Biochemist: The target is a bacterial DUF433 domain-containing protein: MTHFNMNDYFDFVDADDIRIKGTRVGIETVLDDYLNAMSPEQIAIRYPALTLEQVYATVTFYLRNQTQVDRYLDRWRLYSEKAWLDQRRRPSPAVRRLQELKRRRSPGVTA

The starting binder is a nanobody, numbered sequentially along its chain: QLQLVESGGGLVQAGGSMRLSCAASGFIADYFVGWHRQAPGKQRELVAKIWAVLTSYDDSVKGRFTISRDNTKNTVYLQMNSLKVEDTAVYYCAADEGFRGRGYDYWGQGTQVTVSS

Folding the sequences together gives this model.
């Protein structure tokens, strides 16, 4: 009487955070390795928190939903790059507000 | 810019069933979609959510409601069975683009569901 359901393998934390159930490992971690030609067995060795069943379930989920998961992976990669750039370019909140207000309210001639 | 339109609401007796539809103007498969509801005088609450084949439900509706998606029709459904008077609310479809924050970015105008005893 055991139900097999893909929902048993993943947690929907939110729209930008799909994790393997019972772990802190995101599906992007497993799938990045898989897409770089790492076998599921090698991935399971690399991430001791994961069972081989969880790794295969993640690969299967990807293969059955490639278009949607590819877009999730692309958005995840873009998000990570943008967050890194924002942190590096972040002046104090007060200065950021002043700079933003000057740019938006007083567009000047760029020279 | 994604537009969402709910339909399928109405009056139903307790114990009955109803299916809500959420039609999208764009490619819904890119979005994390949720059904929310708001009863009079209450806060809007998440009922069910779907992304790809993954689904999740509020405990109050587990086993009675089923969320599903048809990508060829750009439509998300909420099948509601064994309806109770406390399910009476305006039901909203919402889509979250992700990677911007924790809120839903796009909302429909809602469809009323009324469950009579």
């Amino acid at each position: 009487m055991t139900h097999f359901n893909m929902n048993d393998y993943f947690d929907f934390v939110d729209a930008d955070d799909i994790r393997i159930k019972g772990t802190r490992v995101g599906i992007e971690t497993v799938l990045d390795d898989y897409l770089n030609a790492m076998s599921p067995e090698q991935i399971a060795i690399r991430y001791p928190a994961l069972t081989l069943e969880q790794v295969y379930a993640t690969v299967t989920f990807y293969l059955r939903n490639q278009t949607q998961v590819d877009r999730y992976l692309d958005r995840w990669r873009l998000y990570s790059e943008k967050a890194w750039l924002d942190q590096r370019r972040r002046p104090s909140p007060a200065v950021r507000r002043l700079q933003e207000l000057k740019r938006r309210r007083s567009p000047g001639v760029t020279a | 810019q994604l537009q969402l339109v709910e339909s399928g609401g109405g009056l139903v007796q307790a114990g009955g069933s109803m299916r809500l539809s959420c039609a999208a103007s764009g490619f819904i498969a890119d979005y994390f979609v949720g059904w929310h509801r708001q009863a009079p005088g209450k806060q809007r609450e998440l009922v069910a959510k779907i992304w790809a084949v993954l689904t999740s439900y509020d405990d109050s509706v587990k086993g009675r409601f089923t969320i599903s998606r048809d990508n060829t029709k750009n439509t998300v459904y909420l099948q509601m069975n064994s309806l109770k008077v406390e399910d009476t609310a305006v039901y909203y479809c919402a889509a979250d683009e992700g990677f911007r924050g924790r809120g839903y970015d796009y909302w429909g105008q809602g469809t009323q569901v009324t469950v009579s005893s």

Structural biologist: However plausible, the structures and binding effects here are computed, not measured.

Biochemist: What does Trp51→Tyr + Phe99→Trp do to affinity?

Structural biologist: Binder Trp51, in CDR2, lies against target Phe12, Ile18, Phe61, Gln68, Val69 and Tyr72, while Phe99, in CDR3, meets target Asp16, Arg75, Trp76 and Tyr79. The pair reduces predicted affinity. Tyr51 hydrogen-bonds to target Arg75 and the Gln68 backbone but packs only against Phe12 and Ile18; Trp99 sits on target Leu78, Tyr79 and Lys82. Lost hydrophobic contact may be the cost, though neither substitution can be blamed alone.

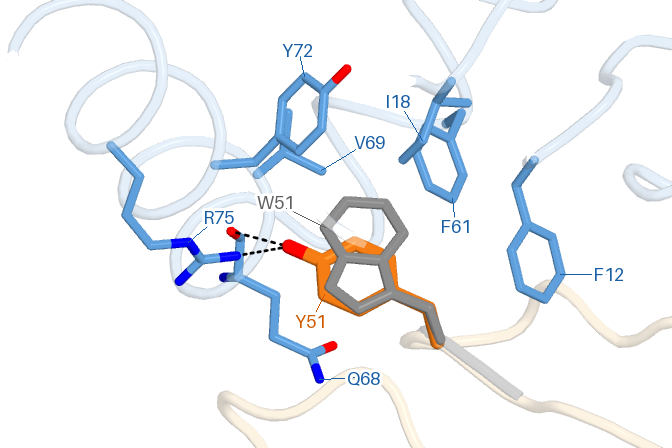
Trp51→Tyr, with the old side chain gray, the new one orange, and target residues including Phe12, Gln68 and Arg75 blue. Only one of the repeated predictions is pictured each time, with dashes for its possible hydrogen bonds; the text counts only contacts that most of the models share.

Biochemist: Would Leu54→Ser make the binder better?

Structural biologist: This CDR2 leucine rests on target Met6, Phe10, Phe12 and Phe61. The variant looks worse. It has no reliable pose, but a small polar serine presumably cannot cover that greasy patch.

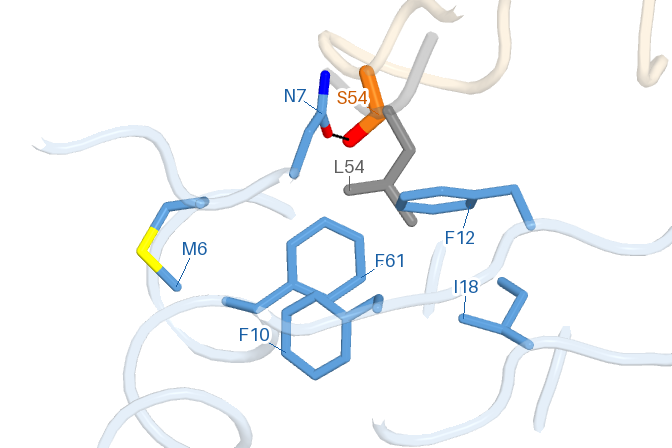
Leu54→Ser beside target Met6, Phe10, Phe12 and Phe61.

Biochemist: Does Phe32→Tyr + Lys49→Val give better affinity than the baseline has?

Structural biologist: Phe32, in CDR1, touches target Phe12, Asp14 and Ala15; Lys49, in CDR2, leans on target Phe12 and hydrogen-bonds to its backbone. Predicted affinity is about equal, so the baseline stays. Tyr32 adds hydrogen bonds to the target backbone at Val13 and Asp14, while Val49 keeps the packing without lysine's bond. Gain and loss may cancel.

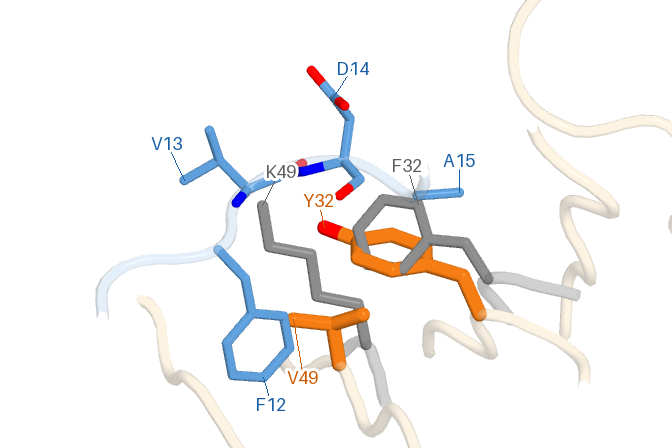
Phe32→Tyr + Lys49→Val with target Phe12, Val13, Asp14 and Ala15.

Biochemist: How does Trp51→Leu affect affinity?

Structural biologist: The binder's tryptophan spans the hydrophobic surface around target Phe12, Ile18 and Phe61. Leucine sharply reduces predicted affinity. No dependable pose emerges, but leucine is probably too small to replace a broad, flat ring.

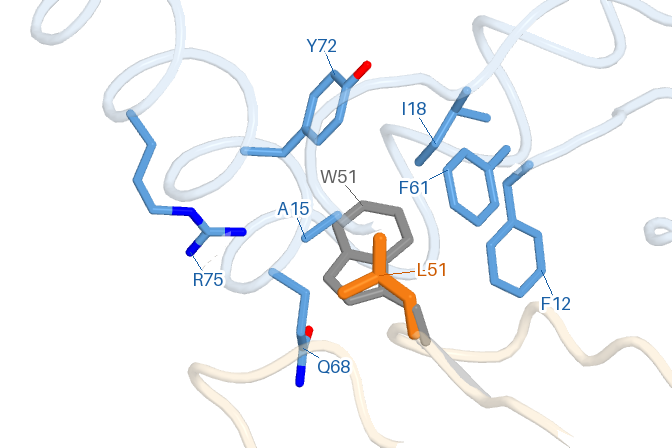
Trp51→Leu among target Phe12, Ile18, Phe61 and Tyr72.

Biochemist: Would Trp51→Phe improve the binder?

Structural biologist: Tryptophan covers that same surface, out to target Tyr72. The design looks essentially unchanged, so tryptophan stays. Phe51 retains every packing partner except Tyr72, which binder Phe32 picks up. A nonpolar aromatic ring seems to do most of the job.

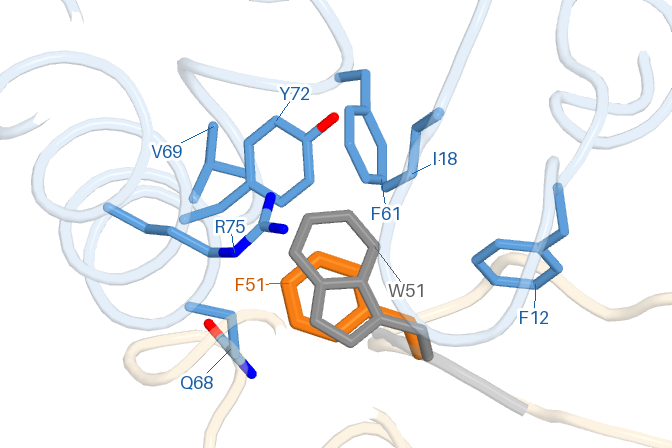
Trp51→Phe among target Phe12, Ile18, Phe61, Val69 and Tyr72.

Biochemist: Does Leu54→Tyr bind better than the baseline?

Structural biologist: Leucine occupies the patch of target Met6, Phe10, Phe12 and Phe61. Predicted affinity is poorer. Tyr54 reaches target Asn7 and hydrogen-bonds to Asn65, but leaves Phe10, and binder Lys49, Trp51 and Ala52 all lose some packing. The longer ring may unsettle the loop more than its hydrogen bond repays.

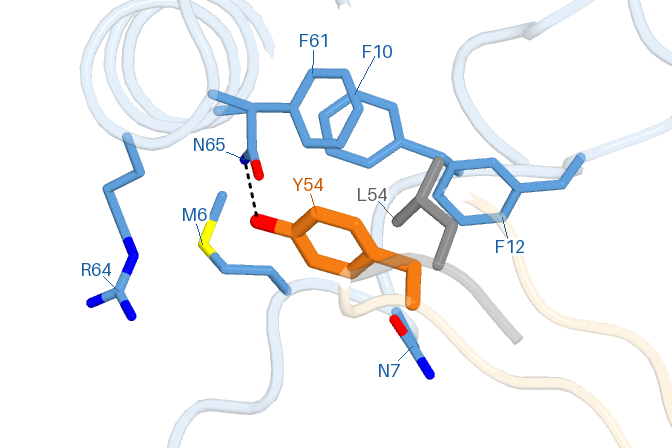
Leu54→Tyr with target Met6, Phe10, Phe12, Phe61 and Asn65.

Biochemist: What happens to affinity with Asp96→Phe?

Structural biologist: This CDR3 aspartate sits against target Ala15. Computed affinity falls. Phenylalanine still finds only Ala15, and the backbone of binder Ala29 loses its hydrogen bond to target Gln68. There may be too little surface here to bury a large ring.

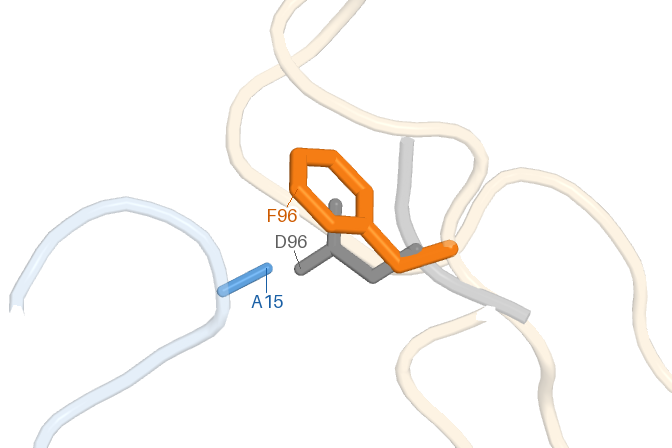
Asp96→Phe next to target Ala15.

Biochemist: Would Ala52→Val make a better binder?

Structural biologist: Ala52, in CDR2, contacts target Phe61 and Asn65. The variant looks far better and becomes the baseline. Valine keeps both partners and adds target Gln68. Binder Phe32 shifts from target Asp14 and Ala15 to Asp16, Ile18 and Tyr72, although binder Ala29 loses its hydrogen bond. The two extra methyl groups probably fill spare room and let the interface settle more snugly.

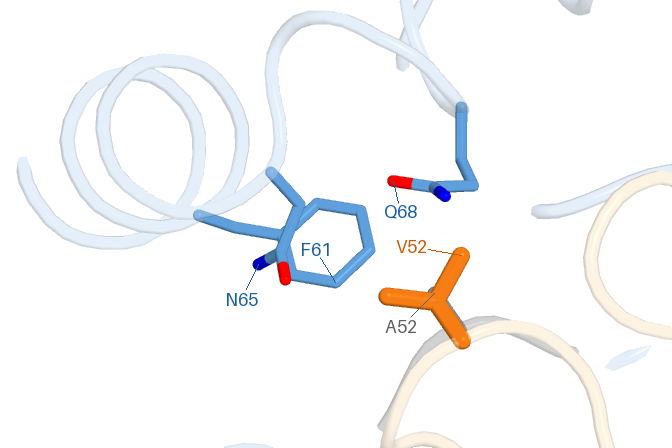
Ala52→Val with target Phe61, Asn65 and Gln68.

Biochemist: Does Arg100→Lys give better affinity than this new baseline?

Structural biologist: Arg100, in CDR3, lies against target Tyr79. Predicted affinity is poorer. Lysine keeps the charge but holds no lasting contact, suggesting that arginine's reach or flat guanidinium group matters.

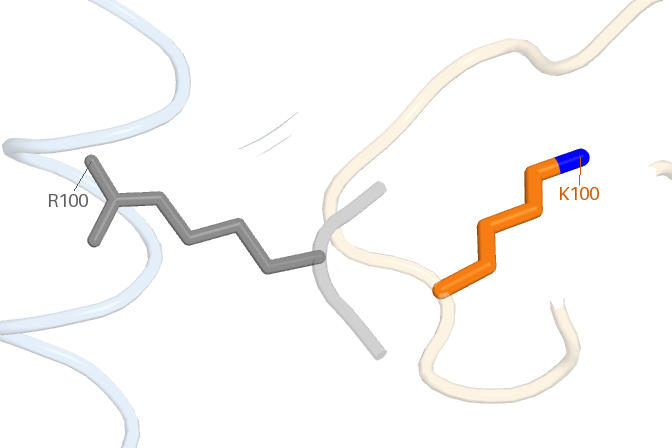
Arg100→Lys, with the old binder laid onto the new pose and no target residue close enough to draw.

Biochemist: What does Ser56→Tyr do to affinity?

Structural biologist: This CDR2 serine touches target Phe12. Tyrosine lowers modelled affinity. It gains no new partner, while binder Phe99 loses a backbone hydrogen bond to target Asp16 and binder Tyr104 leaves target Ala15. The bulk may nudge CDR3 out of place.

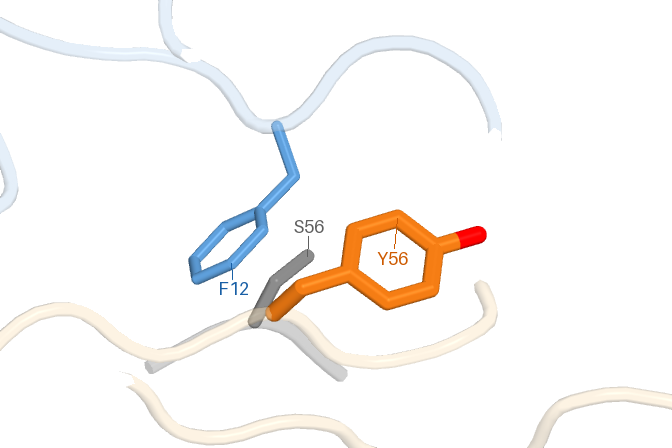
Ser56→Tyr beside target Phe12.

Biochemist: Would Gly98→Arg + Gly103→Ala help?

Structural biologist: Both are in CDR3, where Gly98 grazes target Asp16 and Arg75, and Gly103 grazes target Ala15. The variant looks far worse. Neither new side chain engages the target consistently. The loop may need glycine's backbone freedom, or target Arg75 may repel the new arginine; the two substitutions cannot be separated.

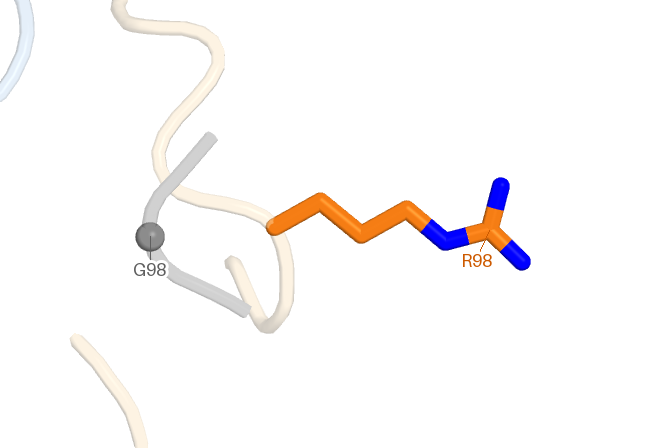
Gly98→Arg, with the old binder laid onto the new pose and no target residue near enough to show.

Biochemist: Does Asp96→Thr + Glu97→Phe improve on the baseline's affinity?

Structural biologist: In the baseline's CDR3, Asp96 presses against the like-charged target Asp16, and Glu97 forms a salt bridge with target Arg75. Predicted affinity is better, and both substitutions join Val52 in the baseline. Thr96 only brushes target Ala15, Phe97 lies against Arg75, and binder Arg100 gains a hydrogen bond to the Asp16 backbone. Relieved repulsion and a ring against arginine could outweigh the lost salt bridge, but neither earns the credit alone.

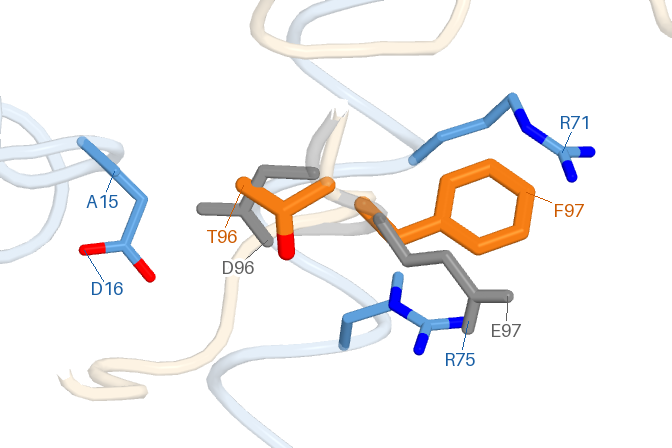
Asp96→Thr + Glu97→Phe with target Ala15, Asp16, Arg71 and Arg75.

Biochemist: How does affinity respond to Arg100→Tyr?

Structural biologist: Binder Arg100 now makes salt bridges with target Asp17 and Glu28 and hydrogen bonds with Asp16 and Tyr72. Predicted affinity drops. Tyrosine finds no stable partner, probably because a neutral ring cannot replace arginine against this acidic patch.

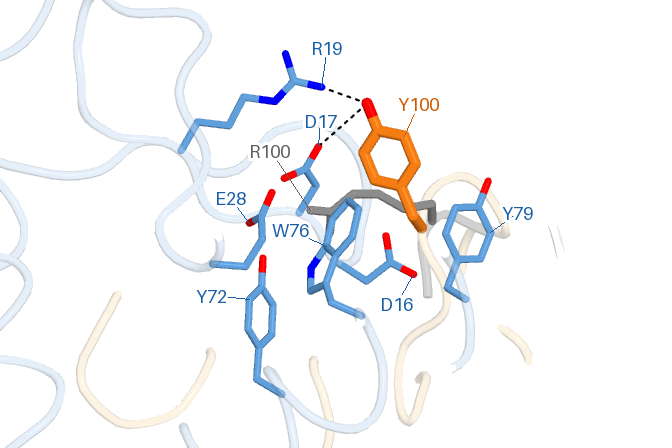
Arg100→Tyr near target Asp16, Asp17, Glu28 and Tyr72.

Biochemist: Would Phe32→Asn make the binder better?

Structural biologist: Here binder Phe32 contacts target Phe12, Ala15, Asp16, Ile18 and Tyr72. The variant looks much worse. Asparagine keeps only Phe12 and Ala15, and binder Trp51 loses target Ile27. A short polar side chain apparently leaves this site underfilled.

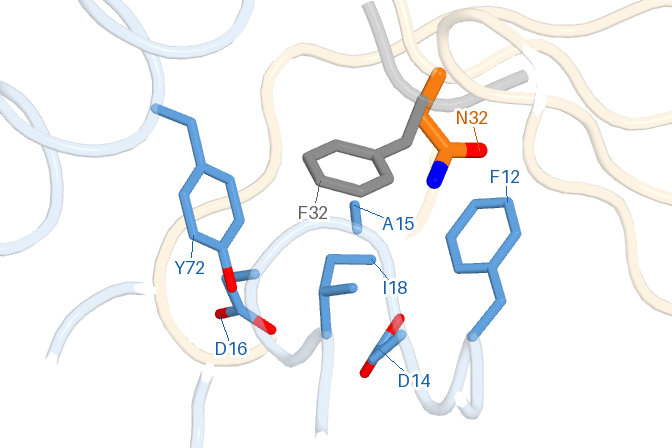
Phe32→Asn among target Phe12, Ala15, Asp16, Ile18 and Tyr72.

Biochemist: Does Ile50→Val + Gly98→Leu give better affinity than the baseline?

Structural biologist: Ile50, in CDR2, only skims target Phe12, as binder Gly98 does target Asp16. Predicted affinity is far poorer. Val50 stays marginal and Leu98 meets target Arg75, but binder Lys49 and Arg100 each lose a hydrogen bond to the target backbone. Both variants replacing Gly98 fare badly, which suggests the loop needs glycine there, though neither isolates it.

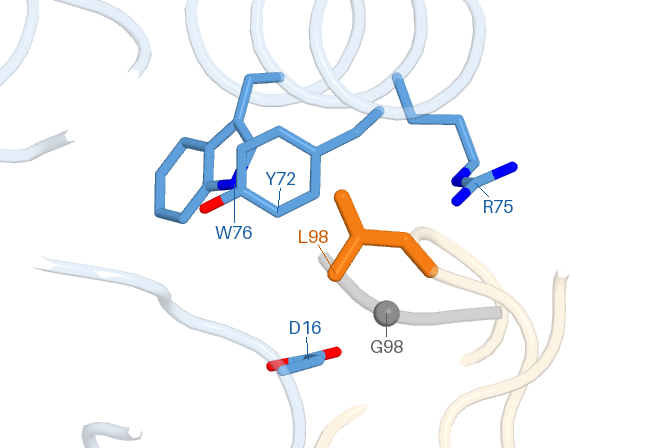
Gly98→Leu with target Asp16, Tyr72, Arg75 and Trp76.

Biochemist: What does Phe32→Leu + Gly103→Ser do to affinity?

Structural biologist: Binder Phe32 bridges target Phe12, Ala15, Asp16, Ile18 and Tyr72, while binder Gly103 just reaches Ala15. Computed affinity falls steeply. Leu32 retains only Phe12 and Ala15, as asparagine does, and Ser103 makes no persistent contact. Hydrophobicity without a ring may be insufficient at position 32, although losing the glycine could also contribute.

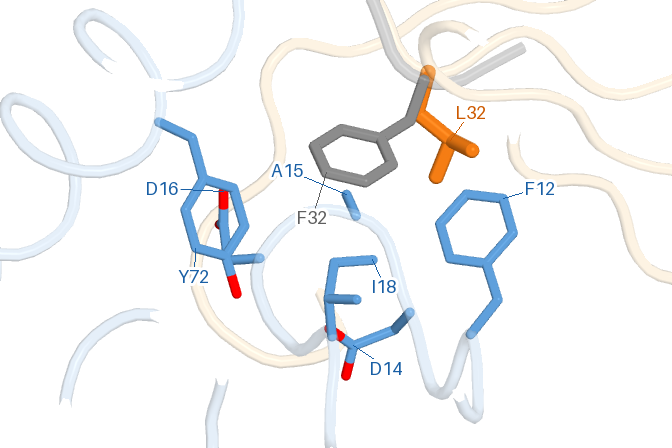
Phe32→Leu among target Phe12, Ala15, Asp16, Ile18 and Tyr72.

Biochemist: Would Trp51→Asp be an improvement?

Structural biologist: Binder Trp51 now nestles among target Phe12, Ile18, Ile27, Phe61, Val69 and Tyr72. The variant looks far worse. Its pose is too uncertain to describe, but removing the ring and putting a charge in a hydrophobic site are both likely to be costly.

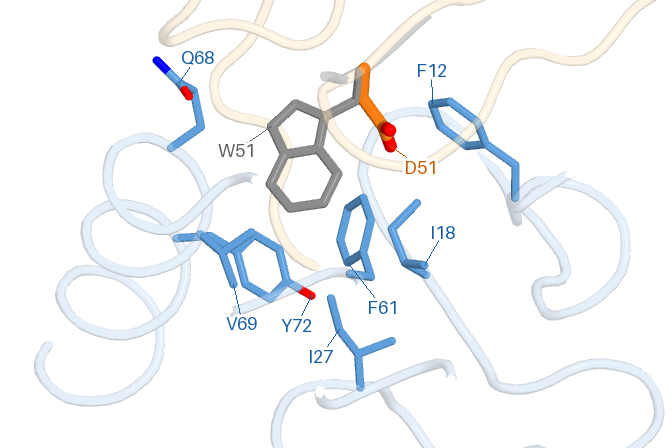
Trp51→Asp, laid onto the earlier design's pose, with target Phe12, Ile18, Ile27, Phe61 and Tyr72.

Biochemist: Which design comes out best overall?

Structural biologist: The one carrying Ala52→Val + Asp96→Thr + Glu97→Phe, predicted to be far better than the start, with a confidently modelled interface: QLQLVESGGGLVQAGGSMRLSCAASGFIADYFVGWHRQAPGKQRELVAKIWVVLTSYDDSVKGRFTISRDNTKNTVYLQMNSLKVEDTAVYYCAATFGFRGRGYDYWGQGTQVTVSS

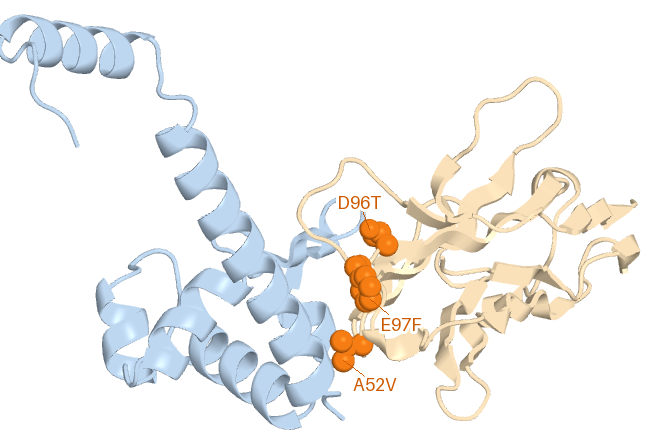
The whole final complex, target pale blue and binder pale orange, with side chains that differ from the start as orange spheres.

Biochemist: What does this target want from a binder?

Structural biologist: The predictions favor closely fitted nonpolar side chains over the target's surface around Phe12, Ile18 and Phe61. On the binder, that means tryptophan or phenylalanine at 51, valine at 52, leucine at 54 and an aromatic ring at 32. Around that core, binder Lys49 and Thr55 supply hydrogen bonds, and Asp30 pairs with target Arg71.

In CDR3, they favor Arg100 facing target Asp17 and Glu28, and neutral Thr96 together with Phe97, which joins Phe99 against target Arg75. Binder Gly98 and Gly103 are safest kept, though that evidence comes only from paired substitutions.

They disfavor small polar or charged residues in the core, and bulky rings at binder positions 54, 56 and 96. An acid facing target Asp16 is probably best avoided too, as is trading hydrophobic packing for an extra hydrogen bond.